User: The target is a response regulator from Desulfobacterales.

Target sequence: MRLNLLIVESDNFFRKNLARRLPDEKNWRVLFAGHLIEAIKIVKRENIDVVLLGLKDLKKEGLMILKEVKNIRPLTEIITINSSDQIDLSIEGMKLGAFDDFIVPFDLESLVRRIREAHQKKKRLKKQKR

Starting antibody Fv, numbered sequentially along each chain: VH: EVQLQQSGAELVKPGASVKLSCTASGFTITNYYMHWVKQRPEQGLEWIGRINPSNGKTKYDPKFQGKATITADTSSNSAYLQLSSLTSEDTAVYYCSRSAQFQPPDYWGQGTLVTVSA VL: DIQMTQSPSSLSASLGGKVTITCKASQDIKELLAWYQHKPGKGPRLLIHYASRLQPGIPSRFSGSGSGRDYSFSISNLEPEDIATYYCLQDYSGYTFGGGTKLEIK

Predicted starting complex, target first:
Amino acid sequence: MRLNLLIVESDNFFRKNLARRLPDEKNWRVLFAGHLIEAIKIVKRENIDVVLLGLKDLKKEGLMILKEVKNIRPLTEIITINSSDQIDLSIEGMKLGAFDDFIVPFDLESLVRRIREAHQKKKRLKKQKR
Amino acid sequence: EVQLQQSGAELVKPGASVKLSCTASGFTITNYYMHWVKQRPEQGLEWIGRINPSNGKTKYDPKFQGKATITADTSSNSAYLQLSSLTSEDTAVYYCSRSAQFQPPDYWGQGTLVTVSA
Amino acid sequence: DIQMTQSPSSLSASLGGKVTITCKASQDIKELLAWYQHKPGKGPRLLIHYASRLQPGIPSRFSGSGSGRDYSFSISNLEPEDIATYYCLQDYSGYTFGGGTKLEIK
Repeated sequence: MRLNLLIVESDNFFRKNLARRLPDEKNWRVLFAGHLIEAIKIVKRENIDVVLLGLKDLKKEGLMILKEVKNIRPLTEIITINSSDQIDLSIEGMKLGAFDDFIVPFDLESLVRRIREAHQKKKRLKKQKR
Repeated sequence: EVQLQQSGAELVKPGASVKLSCTASGFTITNYYMHWVKQRPEQGLEWIGRINPSNGKTKYDPKFQGKATITADTSSNSAYLQLSSLTSEDTAVYYCSRSAQFQPPDYWGQGTLVTVSA
Repeated sequence: DIQMTQSPSSLSASLGGKVTITCKASQDIKELLAWYQHKPGKGPRLLIHYASRLQPGIPSRFSGSGSGRDYSFSISNLEPEDIATYYCLQDYSGYTFGGGTKLEIK
């Protein structure tokens, strides 16, 4: 029932603003990381359902985080957030197994819907594995 | 260097339509939301709506559904506001502005006066 | 729909003085509130975002504070150029301006 969401974003202002705009946080647990080492440490320690991964400032380090998260937790879903001037990173992220990609500016409601769908996909796949 | 240049004043008759323009320089509109805001004489500011120029998706305040249509043309780096079925209530100054993701509007045009007169 | 109640609607103050304007939201807006200065013939000017963060180039005599539903904006050491109408804006859910405050310098 509870969604464990990790936001990986090196821009603290963007990260806080995103977090404040997420819907009713009662059933969402939100964790934060700014870089590769911190993100991987959290993913190993916590059962993360969905990762929001900011590629705008992280760039290739963001792709490394994506790869490592999928290696450690194959059922964890990753949604990338990027700018239109770096679409090659978005394409590579989708090839590496991202659930979806968002280009700023985007509708927050669309992001929230995809987070919920990613969580549902993880729950379904975990059920099938049993 | 960031500027939003709006089209000139309009004098129009009730029942007609008008289309206002807002041309950006110093930035590319596809990286921002473009907004329109109304101010009637001696009144406050009212948000009309916004567009994401990269995909054409719009959002409107319910008061302006059916009245306002916001469009963008990425090749001219411009946003537009069309007002239909004009009445005296539409007499106002109209502003365009931009905002980044999760930010309030930061740069604004100079405003365009629309006067609806029989 | 979020309503913003701004007070006062007008006020008059002396040069070098201090004024305070308030905005109250109909619900918690998570400090997602901006303050604008608006002068006739010009577009609004963003002064403060995120309730308390000054925009680059805005003098520190402008300030903002608040949380939840209750927000304040102050100008200290008033100067003649501060004659304007001031608006709050919430952008937490949709976009709602306060009713505005006309500031006069006597």

Model: All structures and binding effects here are computed predictions, and none of these binders has been made or tested.

User: The first trial combines heavy I29L and Q101N. What do they do?

Model: Heavy I29 has no stable target contact. Heavy Q101, in CDR-H3, rests against target F14, V104, P105 and F106 and hydrogen-bonds to the F106 backbone. Predicted affinity is essentially unchanged, so the starting design remains the current lead. Heavy L29 also makes no lasting contact. The shorter heavy N101 loses packing against F14 and F106 but retains the hydrogen bond, which may be why the pair is tolerated.

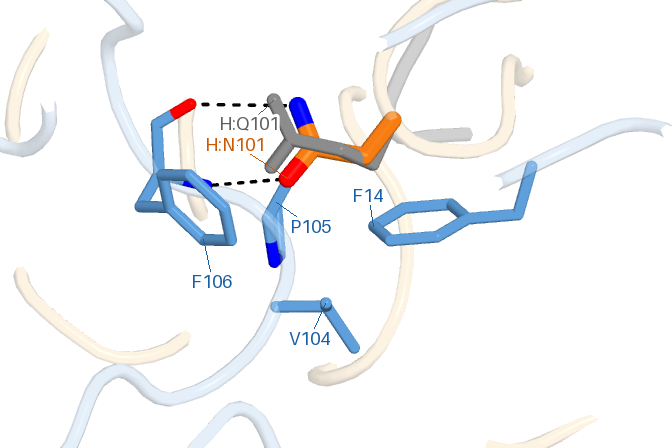
Heavy Q101N beside target F14, V104, P105 and F106, with the old side chain gray, the new one orange and target residues blue. Here and below, any dashes link polar atoms that lie close in one sampled model; the text goes by what most predictions agree on, which may be fewer bonds.

User: What about light L32D, in CDR-L1?

Model: The leucine lies against target R21. The predicted effect is neutral, and the change is not kept. Aspartate forms salt bridges with target R20 and R21, but heavy F102 loses contact with target F106 and L108, possibly cancelling the benefit.

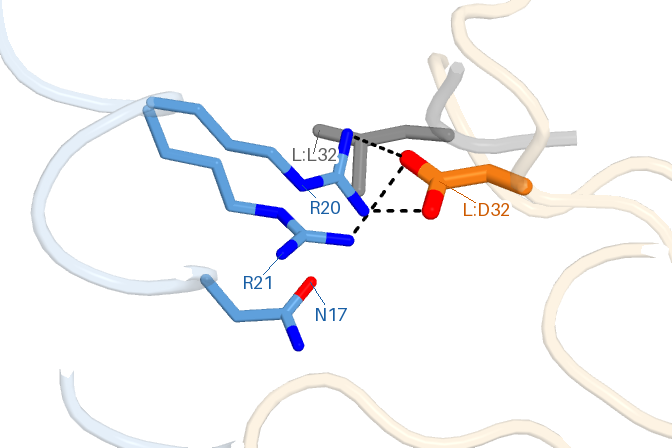
Light L32D with target N17, R20 and R21.

User: And heavy N31K, in CDR-H1?

Model: The asparagine hydrogen-bonds to target S84. With lysine, predicted affinity is higher, and this becomes the current lead. Heavy K31 lies along target D85 and forms a salt bridge with it, so length and positive charge seem to suit this acidic spot.

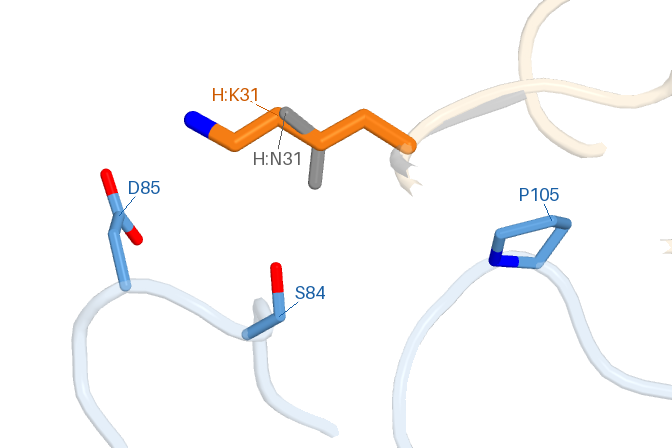
Heavy N31K with target S84, D85 and P105.

User: How does heavy K57N fare?

Model: This CDR-H2 lysine forms a salt bridge with target D107. The modelled interface is about as good either way, and lysine stays. Asparagine hydrogen-bonds to the same aspartate, suggesting that a neutral polar partner suffices here.

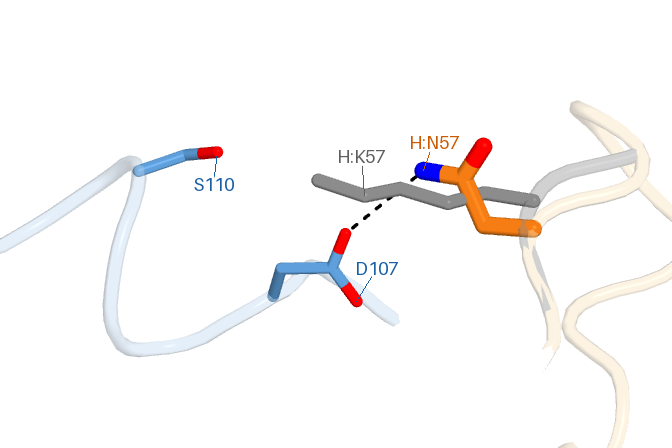
Heavy K57N with target D107 and S110.

User: What happens with heavy F102I, light L32F and light Y50V together?

Model: Heavy F102, in CDR-H3, nestles among target F14, N17, L18, R21 and F106. Light L32 touches target R21, while light Y50, in CDR-L2, contacts target F13 and hydrogen-bonds to N17. By the score, the result is level with the current lead, which stands. Heavy I102 loses F106 and light V50 retains only F13, but light F32 spreads across N17, R20 and R21. The larger ring may compensate for the two smaller side chains.

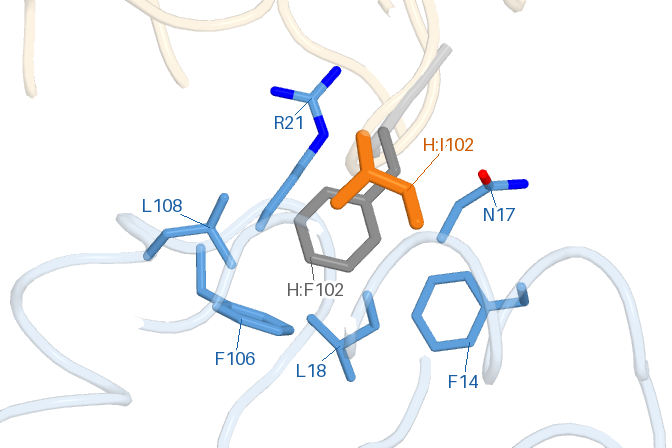
Heavy F102I with target F14, N17, L18, R21, F106 and L108.

User: What of heavy Q101A with light E31I and L32V?

Model: Heavy Q101 holds target F14 and the V104–F106 loop, light E31 forms a salt bridge with target R20, and light L32 touches target R21. This variant is much less likely to bind, by the model, and is dropped. It has no reliable placement on the target, so new contacts cannot be described. Removing a hydrogen bond, a charge pair and some packing at once may be too much, though no single change can be blamed.

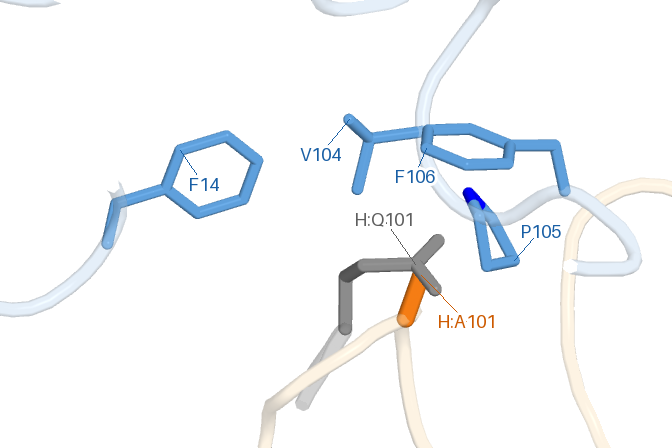
Heavy Q101A with target F14, V104, P105 and F106.

User: Suppose heavy Q101N joins heavy F102I and light L32F?

Model: The two heavy residues together cover target F14, N17, L18, R21 and V104–F106, and light L32 meets target R21. The modelled interface deteriorates sharply, leaving the current lead in place. Heavy N101 loses F14 and V104, heavy I102 loses F106, and light F32 touches R20 and R21. The salt bridge from heavy K57 to target D107 disappears, as does light Y50's contact with target F13. Each change appeared in an earlier neutral trial, so shrinking both CDR-H3 neighbors together may be the problem.

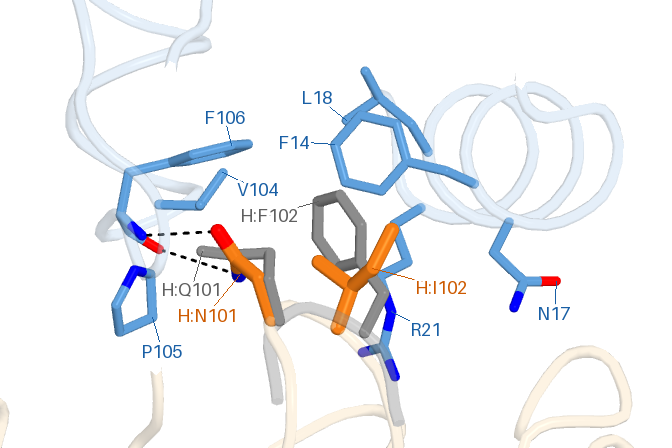
Heavy F102I and Q101N with target F14, N17, L18, R21 and V104–F106.

User: And heavy K31N with Q101N?

Model: Heavy K31 pairs with target D85, and heavy Q101 spans target F14 and V104–F106. Predicted affinity is lower, so neither is kept. Heavy N31 returns to hydrogen-bonding with S84, while heavy N101 keeps the loop but loses F14. Giving up the earlier D85 gain is a plausible cause, although the trial does not separate the two.

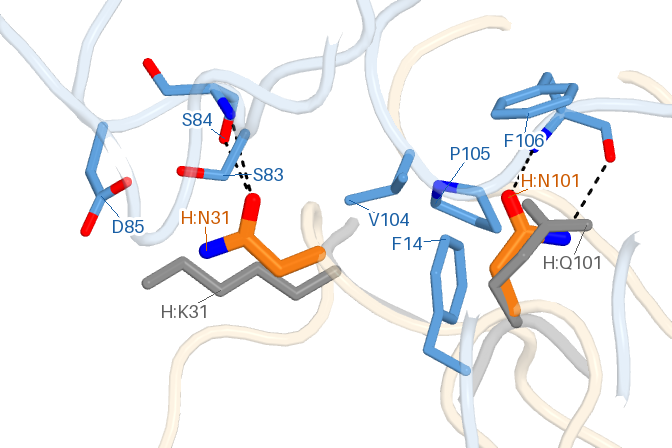
Heavy Q101N and K31N with target F14, S83–D85 and V104–F106.

User: What comes of heavy F102L and light L32R?

Model: Both original residues touch target R21, and heavy F102 also meets target F14, N17, L18 and F106. The predicted effect is strongly negative, and the pair is discarded. Heavy L102 loses R21 and F106. Light R32 hydrogen-bonds to N17 but puts a positive charge beside R21, and light D91 loses its salt bridge and backbone hydrogen bond to that arginine. Repulsion and reduced packing probably both contribute.

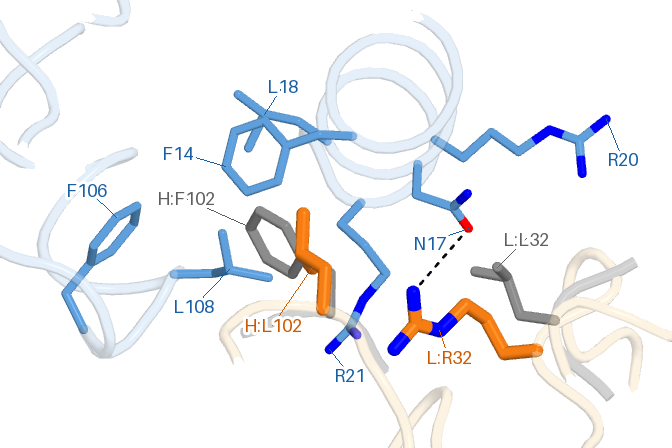
Heavy F102L and light L32R with target F14, N17, L18, R20, R21, F106 and L108.

User: How about light K30E and Y50F?

Model: Light K30 lies against target R20 and hydrogen-bonds to it through its own backbone. Light Y50 touches target F13 and hydrogen-bonds to N17. The variant is inferior by the score and is set aside. Light E30 keeps the backbone bond but loses the packing, without gaining a salt bridge. Light F50 touches F13 and R20 but leaves N17. Either loss could matter.

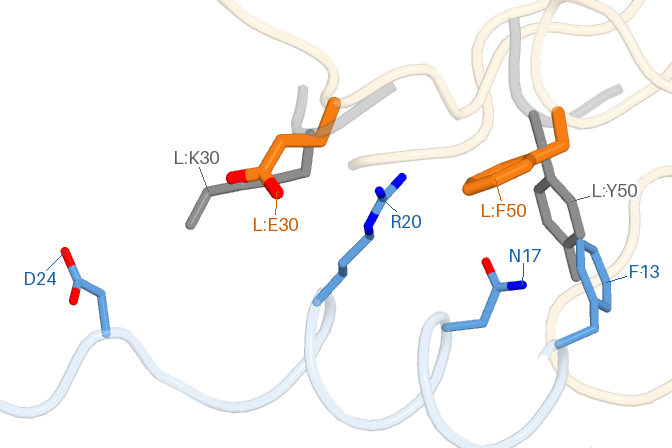
Light Y50F and K30E with target F13, N17, R20 and D24.

User: What do heavy Y33F and S54K do?

Model: Heavy Y33, in CDR-H1, rests on target P105 and hydrogen-bonds to the F106 backbone. Heavy S54, in CDR-H2, has no persistent contact. The modelled interface improves, and both changes enter the current lead. Heavy F33 keeps P105 while giving up the hydrogen bond, and heavy K54 reaches the backbone of target I103 and P105. Lysine's long donor side chain plausibly supplies the gain, but neither change is isolated.

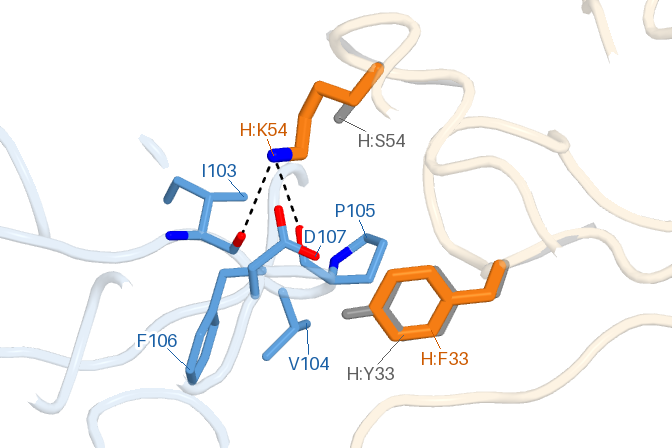
Heavy Y33F and S54K with target I103, V104, P105, F106 and D107.

User: And heavy R50Y with light R53K?

Model: Heavy R50 now forms a salt bridge with target D107, and light R53 leans on target F13. Predicted affinity stays about the same, so both arginines remain. Heavy Y50 makes no stable contact, while light K53 still meets F13. The lost salt bridge may be dispensable because heavy K57 also serves D107.

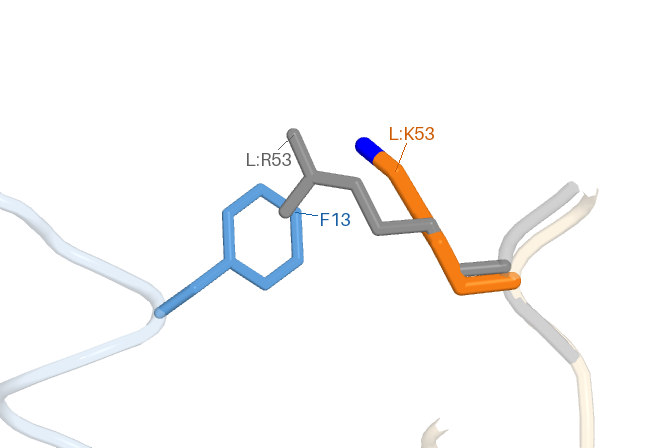
Light R53K with target F13.

User: What follows from heavy K54S and Q101D?

Model: Heavy K54 bonds to the backbone of target I103 and P105, and heavy Q101 covers target F14 and V104–F106. By the model, this design is far less likely to bind, and it is not kept. Heavy S54 no longer reaches the target. Heavy D101 retains the F106 backbone bond but packs only against P105. Besides the lost lysine bonds, placing a charge in such nonpolar surroundings is probably costly.

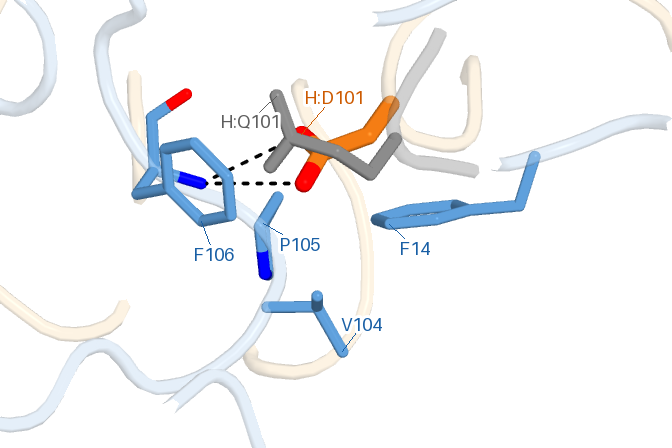
Heavy Q101D with target F14, V104, P105 and F106.

User: What about light Y50L, R53I and S93K?

Model: Light Y50 now touches target F13, N17 and R20, hydrogen-bonding to R20. Light R53 meets target F13, and light S93, in CDR-L3, has no steady partner. The predicted effect is positive, and all three join the current lead. Light L50 contacts F13 and N17, light I53 contacts F13, and light K93 remains unengaged. Framework residue light H49 also reaches F13, and light E31 gains packing against R20. A more hydrophobic setting for F13 may explain the result, though the credit cannot be divided.

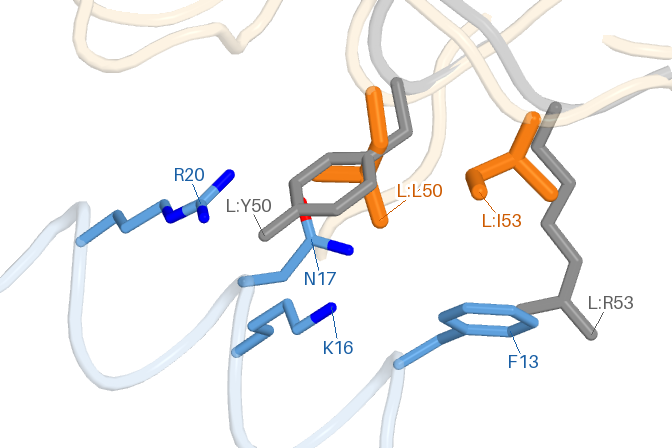
Light Y50L and R53I with target F13, K16, N17 and R20.

User: And heavy F102N?

Model: The ring sits among target F14, N17, L18, R21, F106 and L108, and its backbone hydrogen-bonds to R21. Predicted affinity is lower, so phenylalanine stays. Heavy N102 makes backbone hydrogen bonds to N17 and R21 but loses F14, F106 and L108, while light L50 shifts from target F13 to K16. A small polar side chain apparently fills this hydrophobic pocket poorly.

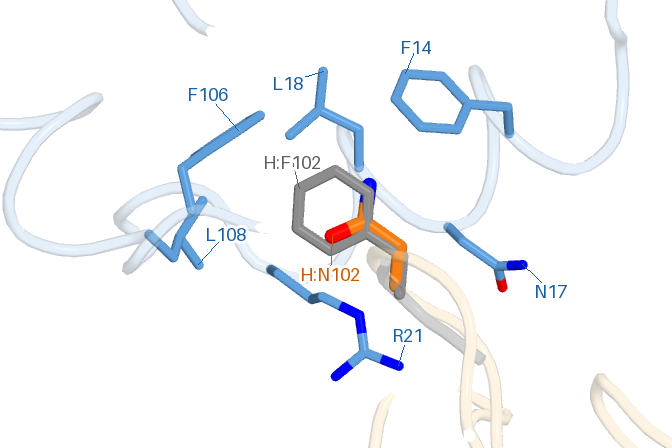
Heavy F102N with target F14, N17, L18, R21, F106 and L108.

User: Which design is best overall, and what does this target want?

Model: The best carries heavy N31K, Y33F and S54K with light Y50L, R53I and S93K. It is far superior to the start by the score, and its interface is modelled with confidence.

Final sequence: VH: EVQLQQSGAELVKPGASVKLSCTASGFTITKYFMHWVKQRPEQGLEWIGRINPKNGKTKYDPKFQGKATITADTSSNSAYLQLSSLTSEDTAVYYCSRSAQFQPPDYWGQGTLVTVSA VL: DIQMTQSPSSLSASLGGKVTITCKASQDIKELLAWYQHKPGKGPRLLIHLASILQPGIPSRFSGSGSGRDYSFSISNLEPEDIATYYCLQDYKGYTFGGGTKLEIK

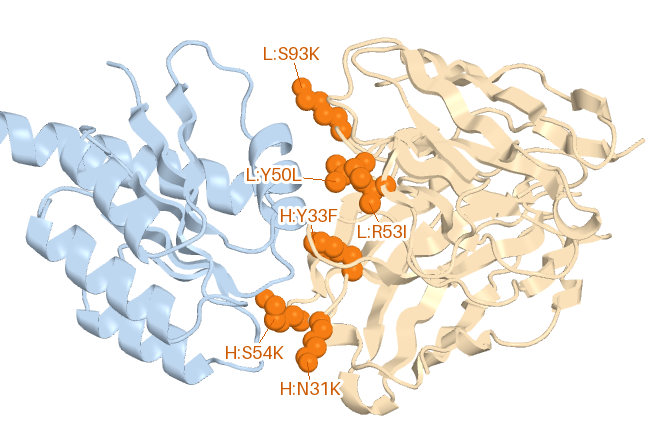
The final complex, with the target pale blue, the binder pale orange and side chains that differ from the start as orange spheres.

At the center, the predictions favor heavy Q101 against target F14 and the V104–F106 loop, with an aromatic heavy F102 in the adjoining pocket. They disfavor a small polar residue at heavy 102, and combinations that shrink both positions or put alanine or aspartate at heavy 101.

Around that center, they favor a lysine at heavy 31 for target D85, the pairing of heavy F33 and K54 along target I103–P105, and a positive or polar partner for target D107 at heavy 57. Target F13 appears to suit aliphatic residues at light 50 and 53. Target R20 and R21 are met by acidic light E31 and D91, with light K30 packing alongside. Light 32 tolerates leucine or aspartate and, in one combination, phenylalanine, but a positive charge there, beside target R21, is best avoided.